# Redesigning an antibody against the thioesterase FadM

The target is the long-chain acyl-CoA thioesterase FadM from a Bacteroidales bacterium: MPIQIRFSDLDALNHVNNSYHSQYFDVGRINYFEAVMGSKVDWSKIMVVIVHIEIDFLEPIIQGDKINVETKIISFGNKSMKMLQRLVDSQTGNIKSICQTVLSGYNHSNNSSMVIPEEFKSIFLEFEKD

The starting antibody Fv, numbered sequentially along each chain: VH: QVQLQQSDAELVKPGASVKISCKASGYDFSKSDMHWAKQKPEQGLEWIGYINVSNGNTKYNEKFKGKATLTADKSSSTAYMQLNSLTSEDSAVYFCKRNQFEHWGQGTTLTVSS VL: DIQMTQSPASLSVSVGETVTITCRASENVSNRLAWYQQKQGKSPQLLVYARNILEDGVPSRFSGSGSGTQYSLKINSLQSEDFGSYYCQHFRNKRQTFGGGTRLEIK

Here is the predicted structure of the unmutated complex.
């Protein structure tokens, strides 16, 4: 998924401020869930919630870079999913930053963790085969 | 698809020079750095240096200063490494590699023998 | 240049065992570390990048860990196809030096 780098995203050194890397990852995550689910996602009812985000900044993004955000699920536990995202320069193939996210099964009725149903996991597993 | 295609194996005499090529495809060669590494038989990998293809600037491992010269030709998308004053210690496989951690050339075997 | 010290230099193990290879950097590399497997006569192949991200197609029995100056590659339940040489490399900056390597031999 291509990312639009805006002039306002740049600092005085013509680099994208690191805080905007997180926003690019957010856009990629929303897009990924919509692609997997085949429709817009109601985030107030979805059975997972983000519980951990870890971002590694490898190279600066500068004005003129053509950046794609890549997103996939890399593993499942009983109550968790691990997501890998990358900001990649589509011209050079260089990775600018990496985001590792843990999502936990979440019961909105009682605000507690829950086991992720196997049918929910299978949707992502089938999508990743493609 | 990124590919790095290196020149064929070389058999040369001591004291000679050799120029190994690395032709890049599948990415913007002019905006990326090219690295080179040496591997003697049954030994580890040694980083030789890199060339910034966009501006021609080079940096070398101190061990290889005066031995290796890195150049690039943007128009042919080809990086070169010249090795001078060859001795038997220069017999090795030489790899080109993009910046970061992928992709690698297939390697070029250099044999220096009298 | 950042010096990369890899250990052990060689290791002889049986199929099914668990192996840990370590890599120490002379200064903080901030997780910018890759692990390669190299079969005889072949180019190095990426196993792990950014200290713990598994390259596509690499079996899940491989894992990377560490931070700062100390990093590890772990192989659970070793398979016969895992023999060969293993190298770490930093990419903290453009002077991307390698560890000395580990030759993994199957008993």
């Amino acid at each position: 998924m291509p990312i639009q780098i805006r002039f306002s995203d740049l600092d005085a050194l013509n680099h994208v401020n690191n805080s905007y890397h997180s926003q690019y990852f957010d856009v990629g995550r929303i897009n990924y869930f919509e692609a997997v689910m085949g429709s817009k996602v109601d985030w107030s009812k979805i059975m997972v919630v983000i519980v951990h985000i870890e971002i590694d900044f490898l190279e600066p993004i500068i004005q003129g870079d053509k950046i794609n955000v890549e997103t996939k699920i890399i593993s499942f536990g009983n109550k968790s999913m691990k997501m890998l995202q990358r900001l990649v320069d589509s011209q050079t193939g260089n990775i600018k930053s990496i985001c590792q996210t843990v999502l936990s099964g979440y019961n909105h009725s009682n605000n507690s963790s829950m086991v992720i149903p196997e049918e929910f996991k299978s949707i992502f597993l089938e999508f990743e085969k493609d | 698809q990124v590919q790095l295609q290196q020149s064929d194996a070389e058999l040369v005499k001591p004291g000679a020079s050799v120029k190994i090529s690395c032709k890049a495809s599948g990415y913007d060669f002019s905006k990326s750095d090219m690295h080179w590494a040496k591997q003697k038989p049954e030994q580890g990998l040694e980083w030789i240096g890199y060339i910034n293809v966009s501006n021609g600037n080079t940096k070398y491992n101190e061990k290889f200063k005066g031995k290796a010269t890195l150049t690039a030709d943007k128009s042919s998308s080809t990086a070169y490494m010249q090795l001078n004053s060859l001795t038997s210690e220069d017999s090795a496989v030489y790899f080109c590699k993009r910046n970061q951690f992928e992709h690698w050339g297939q390697g070029t075997t250099l044999t220096v023998s009298s | 240049d950042i010096q990369m010290t890899q250990s052990p230099a060689s290791l002889s193990v049986s199929v099914g065992e668990t192996v840990t290879i370590t890599c120490r950097a002379s200064e903080n590399v901030s997780n910018r570390l890759a692990w390669y497997q190299q079969k005889q006569g072949k180019s190095p192949q990426l196993l792990v990048y950014a200290r713990n991200i598994l390259e596509d197609g690499v079996p899940s029995r491989f894992s990377g860990s560490g931070s700062g100056t100390q990093y590890s590659l772990k192989i659970n339940s070793l398979q016969s196809e895992d023999f060969g040489s293993y190298y770490c490399q930093h990419f903290r900056n453009k002077r991307q030096t390698f560890g000395g390597g580990t030759r993994l031999e199957i008993k």

All structures and binding changes here are computed predictions, not experimental observations.

## VH K31H + VL R32Y

What happens with a ring in both CDR-H1 and CDR-L1? Predicted affinity decreases sharply. In the starting sequence, VH K31 only grazes target Q91 and T92, while VL R32 hydrogen-bonds to the target F57 backbone and rests against L58. The mutant cannot be placed reliably, so neither mutation can be singled out.

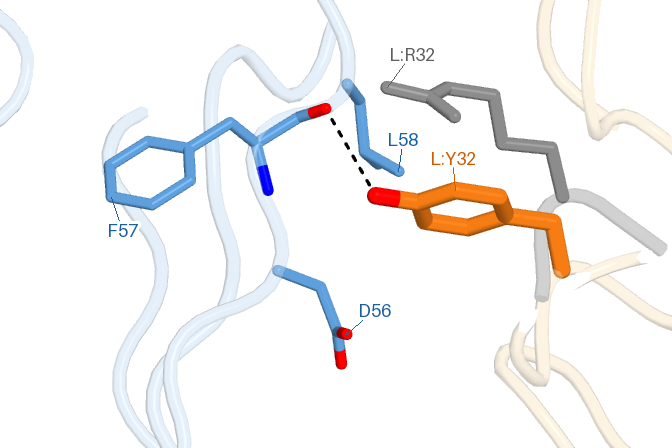
VL R32Y beside target D56, F57 and L58, with the old side chain gray, the new one orange and target residues blue. Dashes in these pictures mark polar contacts in a single prediction; some don't hold up in repeat predictions, and the text doesn't count them.

## VH D28A + VH D33E

What if CDR-H1 loses one acid and lengthens another? Predicted affinity increases, and this becomes the parent sequence. VH A28 keeps the aspartate's packing and backbone-to-backbone hydrogen bond with target Q91, a bond that needs no carboxylate. VH E33 brushes target N94, where aspartate had no steady contact. VH K31, S32 and Q100 gain packing against target Q91, T92 and I95, respectively, though VL Y49 loses I95.

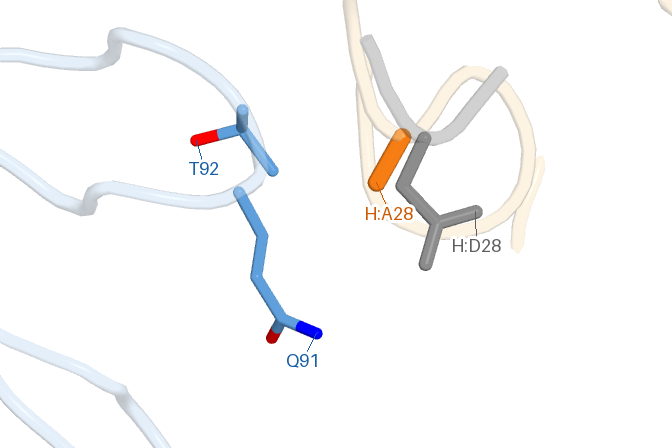
VH D28A beside target Q91 and T92.

## VH F101G + VL N31D

Can CDR-H3 give up a ring while CDR-L1 gains a charge? Predicted affinity decreases. Glycine loses the nonpolar contact of VH F101 with target I95, although VL Y49 regains that residue. VL N31 lightly touched target D56, and aspartate now brings two negative charges together. Either change could be costly.

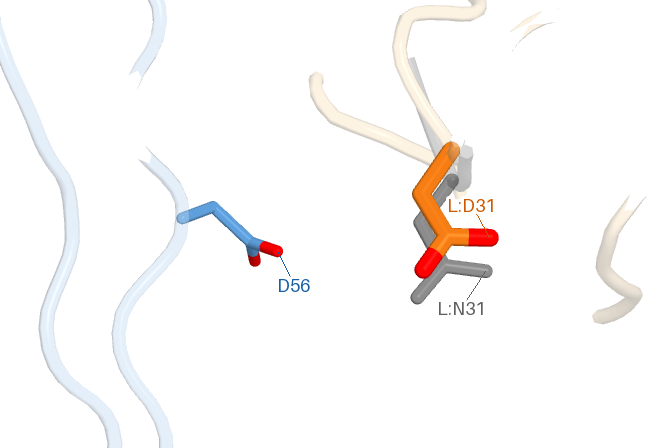
VL N31D beside target D56.

## VH F101V + VL S30H

How about valine at that CDR-H3 position, with histidine in CDR-L1? The result is a large decrease in predicted affinity. VH F101 lay against target I95, and VL S30 skimmed target D56. Valine may be too short to replace the ring, but no dependable complex emerges to show it.

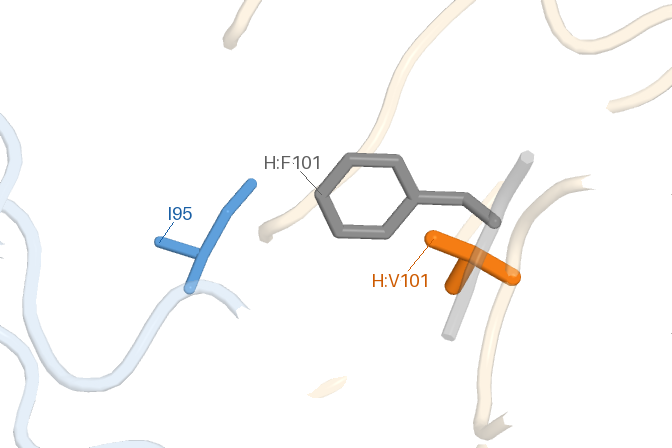
VH F101V beside target I95.

## VL S30D + VL I53V

What comes of an acid in CDR-L1 and a smaller side chain in CDR-L2? Predicted affinity increases, and both mutations join the parent sequence. VL D30 loses serine's faint contact with target D56. VL V53 keeps isoleucine's hydrophobic contacts with target L84 and I98 but leaves target Q100. VL Y49 regains target I95, while a salt bridge from VL K94 to target E59 disappears. These contacts do not clearly explain the gain.

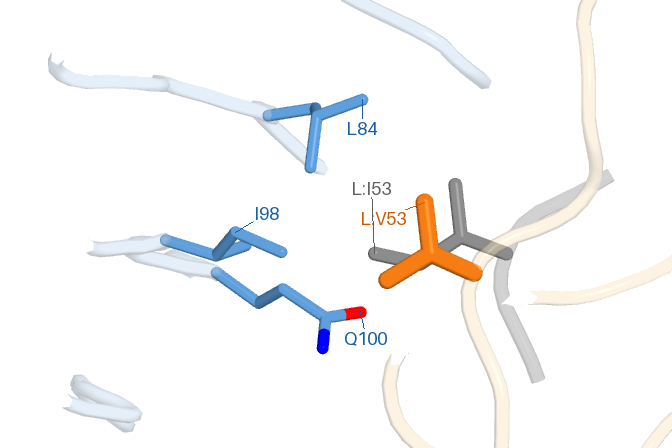
VL I53V beside target L84, I98 and Q100.

## VH Y27F + VH S32F

Do two phenylalanines suit CDR-H1? Predicted affinity decreases steeply. VH F27 loses tyrosine's packing against target T92, while VH F32 presses on that threonine, which serine scarcely reached. VH A28 loses both its backbone bond and its packing with target Q91, suggesting that the loop no longer sits as before.

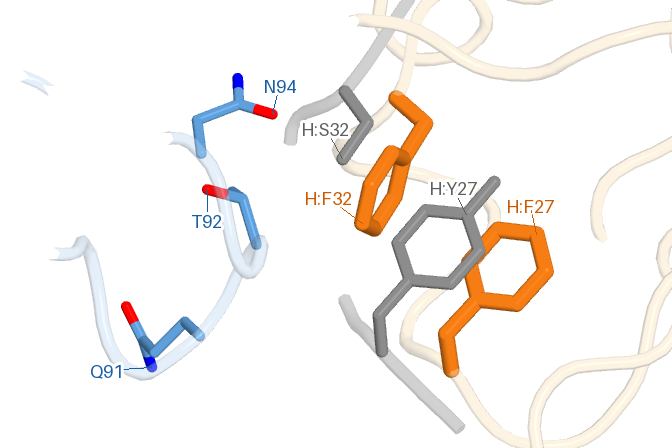
VH S32F + VH Y27F beside target Q91, T92 and N94.

## VH S32H + VH R98K

What about histidine in CDR-H1 and lysine for arginine in CDR-H3? The decrease in predicted affinity is large, and the binding arrangement is uncertain. In the parent sequence, VH S32 grazes target T92 and VH R98 hydrogen-bonds to its backbone. Both rings tried at VH 32 accompany large losses, so space there may be limited.

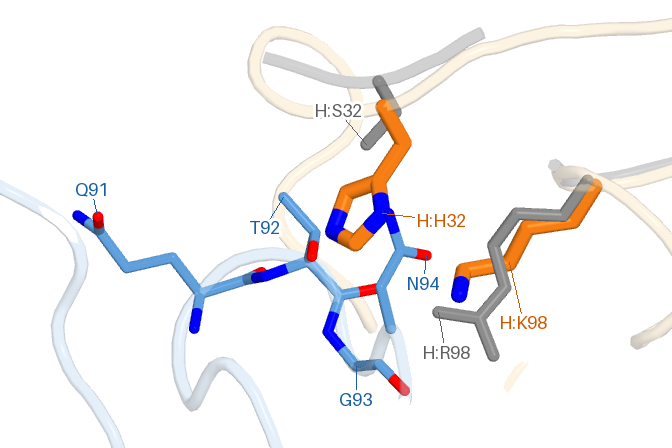
VH S32H + VH R98K, laid onto the parent sequence's pose, beside target Q91, T92, G93 and N94.

## VH Q100Y + VL N52H

Can rings replace amides in CDR-H3 and CDR-L2? Predicted affinity decreases greatly, with no trustworthy structure. VH Q100 hydrogen-bonded to target E59 and the I95 backbone while nestling against N94 and I95. VL N52 hydrogen-bonded to target Q100. Amides both donate and accept hydrogen bonds, and rigid rings may not reproduce their geometry.

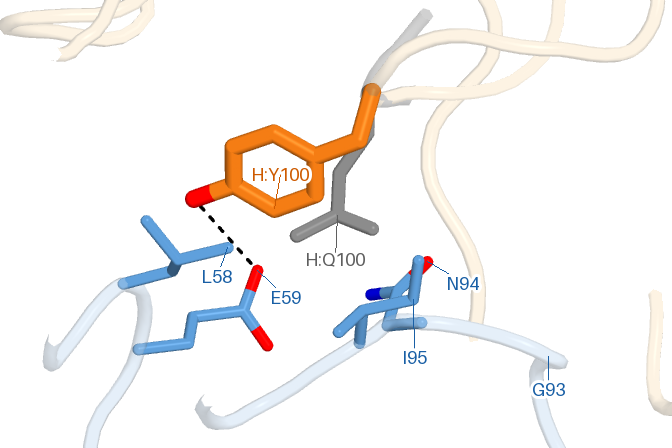
VH Q100Y beside target L58, E59, G93, N94 and I95.

## VL N31D + VL R32N

What if CDR-L1 becomes more negative? Predicted affinity decreases. VL N31, which hydrogen-bonds to target D56 in the current parent sequence, gives way to a like charge beside that acid. VL N32 still touches target L58 but loses arginine's bond to the F57 backbone. Both designs with VL N31D lose ground, consistent with repulsion.

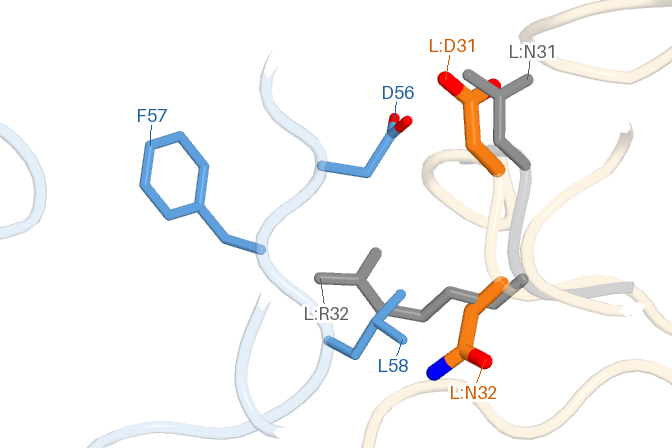
VL R32N + VL N31D beside target D56, F57 and L58.

## VL N52G + VL D56S

How does trimming two CDR-L2 side chains fare? It brings a large decrease in predicted affinity. Glycine loses the VL N52 hydrogen bond to target Q100, and serine reduces the VL D56 salt bridge with target K72 to a glancing touch. VL N31 also loses its bond to target D56. A new backbone bond from VL R51 to target Q100 apparently cannot compensate.

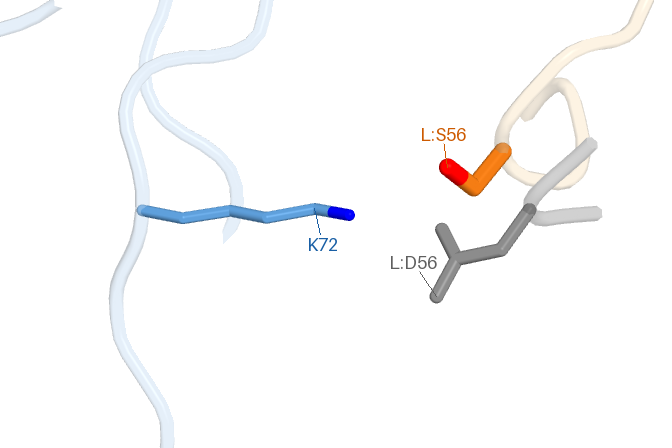
VL D56S beside target K72.

## VL R32K + VL F91L

What follows from lysine in CDR-L1 and leucine in CDR-L3? Predicted affinity increases, and the parent sequence takes both. Like arginine, the long, positive VL K32 bonds to the target F57 backbone and lies along L58. VL L91 gives up phenylalanine's contact with target L58, but VH F101 picks it up. This repacking may help, although VH N99 loses a hydrogen bond to target N94.

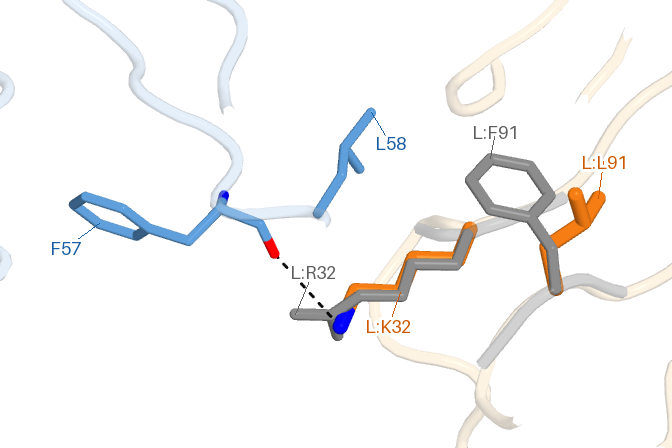
VL R32K + VL F91L beside target F57 and L58.

## VH Y27S + VH N99T

Do small hydroxyl side chains suit CDR-H1 and CDR-H3? Predicted affinity decreases sharply, and the model finds no convincing placement. VH Y27 only brushed target Q91 and T92, whereas VH N99 hydrogen-bonded to target E59. Threonine may not reach that acid, or the tyrosine may support its own loop.

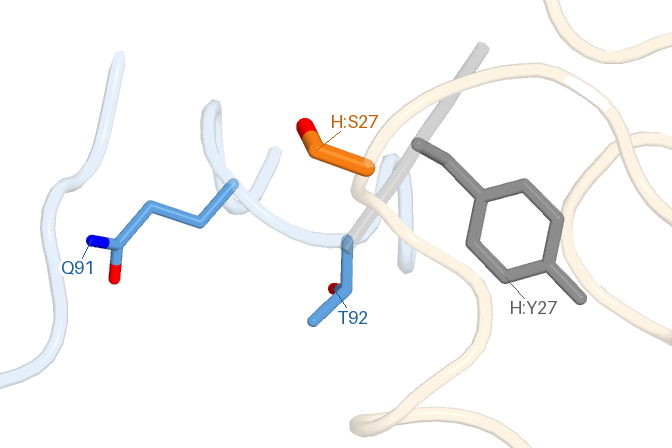
VH Y27S beside target Q91 and T92.

## VH F101W + VL Y49K

What about a larger ring in CDR-H3 and lysine in the VL framework? Predicted affinity decreases greatly, and the antibody shifts on the target. VH F101 touched target L58 and I95, but tryptophan keeps only L58. VL Y49 hydrogen-bonded to target R86 and covered I95 and I98. Lysine keeps only I95 and puts a positive charge near R86, probably repelling it.

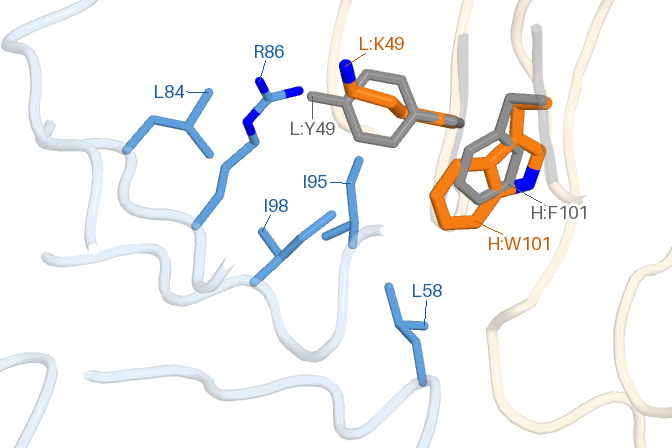
VL Y49K + VH F101W beside target L58, L84, R86, I95 and I98.

## VH Q100M + VL N52G

Can methionine and glycine stand in for the CDR-H3 and CDR-L2 amides? Predicted affinity shows a large decrease, without a reliable structure. Methionine resembles VH Q100 in size but lacks the amide to bond with target E59. Glycine cannot replace the VL N52 side-chain bond to target Q100. Both VH Q100 mutations come with a VL N52 mutation, so their costs cannot be separated.

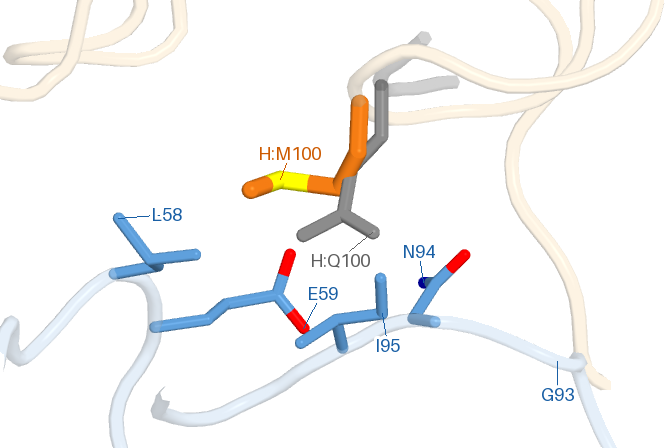
VH Q100M beside target L58, E59, G93, N94 and I95.

## VH N99R + VL Y49G

What does arginine in CDR-H3 do alongside a framework glycine? Predicted affinity decreases steeply, leaving the arrangement unresolved. Arginine could in principle pair with target E59, the partner of VH N99, but may not fit. Glycine removes the whole VL Y49 side chain that met target R86, I95 and I98.

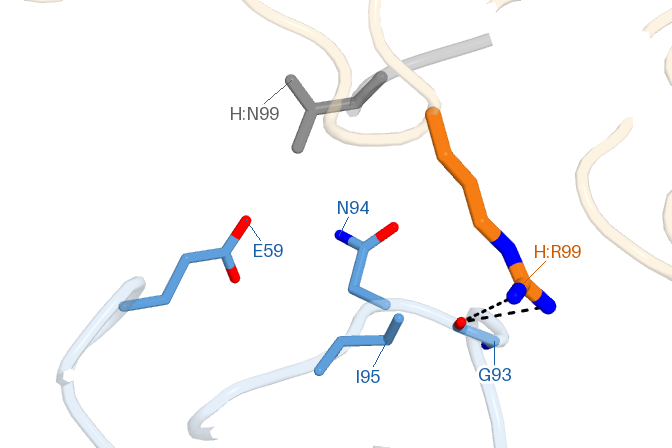
VH N99R beside target E59, G93, N94 and I95.

## VH Y27M + VL Y49W

Can other large side chains replace these CDR-H1 and framework tyrosines? Predicted affinity decreases greatly, with no credible complex. VH Y27 had only faint contacts with target Q91 and T92. At VL 49, tryptophan remains aromatic but is bulkier and lacks a hydroxyl for target R86. All three replacements there accompany large losses, suggesting that tyrosine's shape and hydroxyl suit the site.

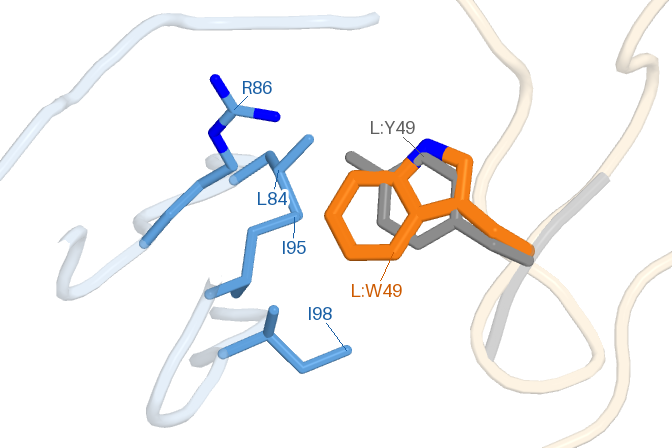
VL Y49W beside target L84, R86, I95 and I98.

## VH Y27T + VH R98Y

What if CDR-H1 loses a tyrosine and CDR-H3 gains one? Predicted affinity decreases. VH T27 still grazes target Q91 and T92, and VH Y98 keeps arginine's bond to the T92 backbone. VH N99, however, trades its bond to target E59 for bonding and packing with N94. That exchange may be unfavorable, though the cause remains unclear.

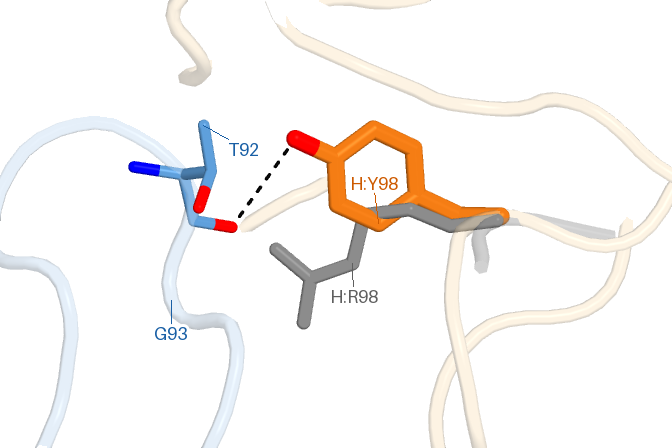
VH R98Y beside target T92 and G93.

## What the predictions favor

The best design carries VH D28A + VH D33E and VL S30D + VL R32K + VL I53V + VL F91L. Its predicted affinity increases greatly over the start, and its modelled interface is moderately confident.

Its sequence is: VH: QVQLQQSDAELVKPGASVKISCKASGYAFSKSEMHWAKQKPEQGLEWIGYINVSNGNTKYNEKFKGKATLTADKSSSTAYMQLNSLTSEDSAVYFCKRNQFEHWGQGTTLTVSS VL: DIQMTQSPASLSVSVGETVTITCRASENVDNKLAWYQQKQGKSPQLLVYARNVLEDGVPSRFSGSGSGTQYSLKINSLQSEDFGSYYCQHLRNKRQTFGGGTRLEIK

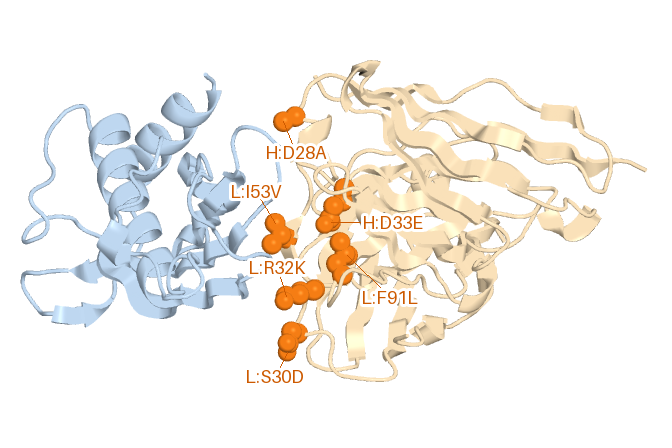
The whole final complex, with the target pale blue, the antibody pale orange and side chains that differ from the start as orange spheres.

Because mutations come in pairs, each positional preference is an inference. Along the target loop from Q91 to I95, the predictions favor a backbone bond from VH A28 to Q91, supported by VH K31, and arginine at VH 98 for the T92 backbone. They favor amides at VH 99 and 100 for target E59, and phenylalanine at VH 101 across target L58 and I95.

On VL, they favor a long, positive side chain at 32 for the target F57 backbone, tyrosine at 49 for target R86, I95 and I98, asparagine at 52 for target Q100, and a compact hydrophobe at 53 for target L84. Opposite charges complete the interface: VL R51 pairs with target E54 and D56, and VL D56 with target K72.

The predictions argue against an acid at VL 31, a positive charge at VL 49, rings at VH 32, stripping away the hydrogen-bonding amides, and replacing VH Y27, however light its contacts look.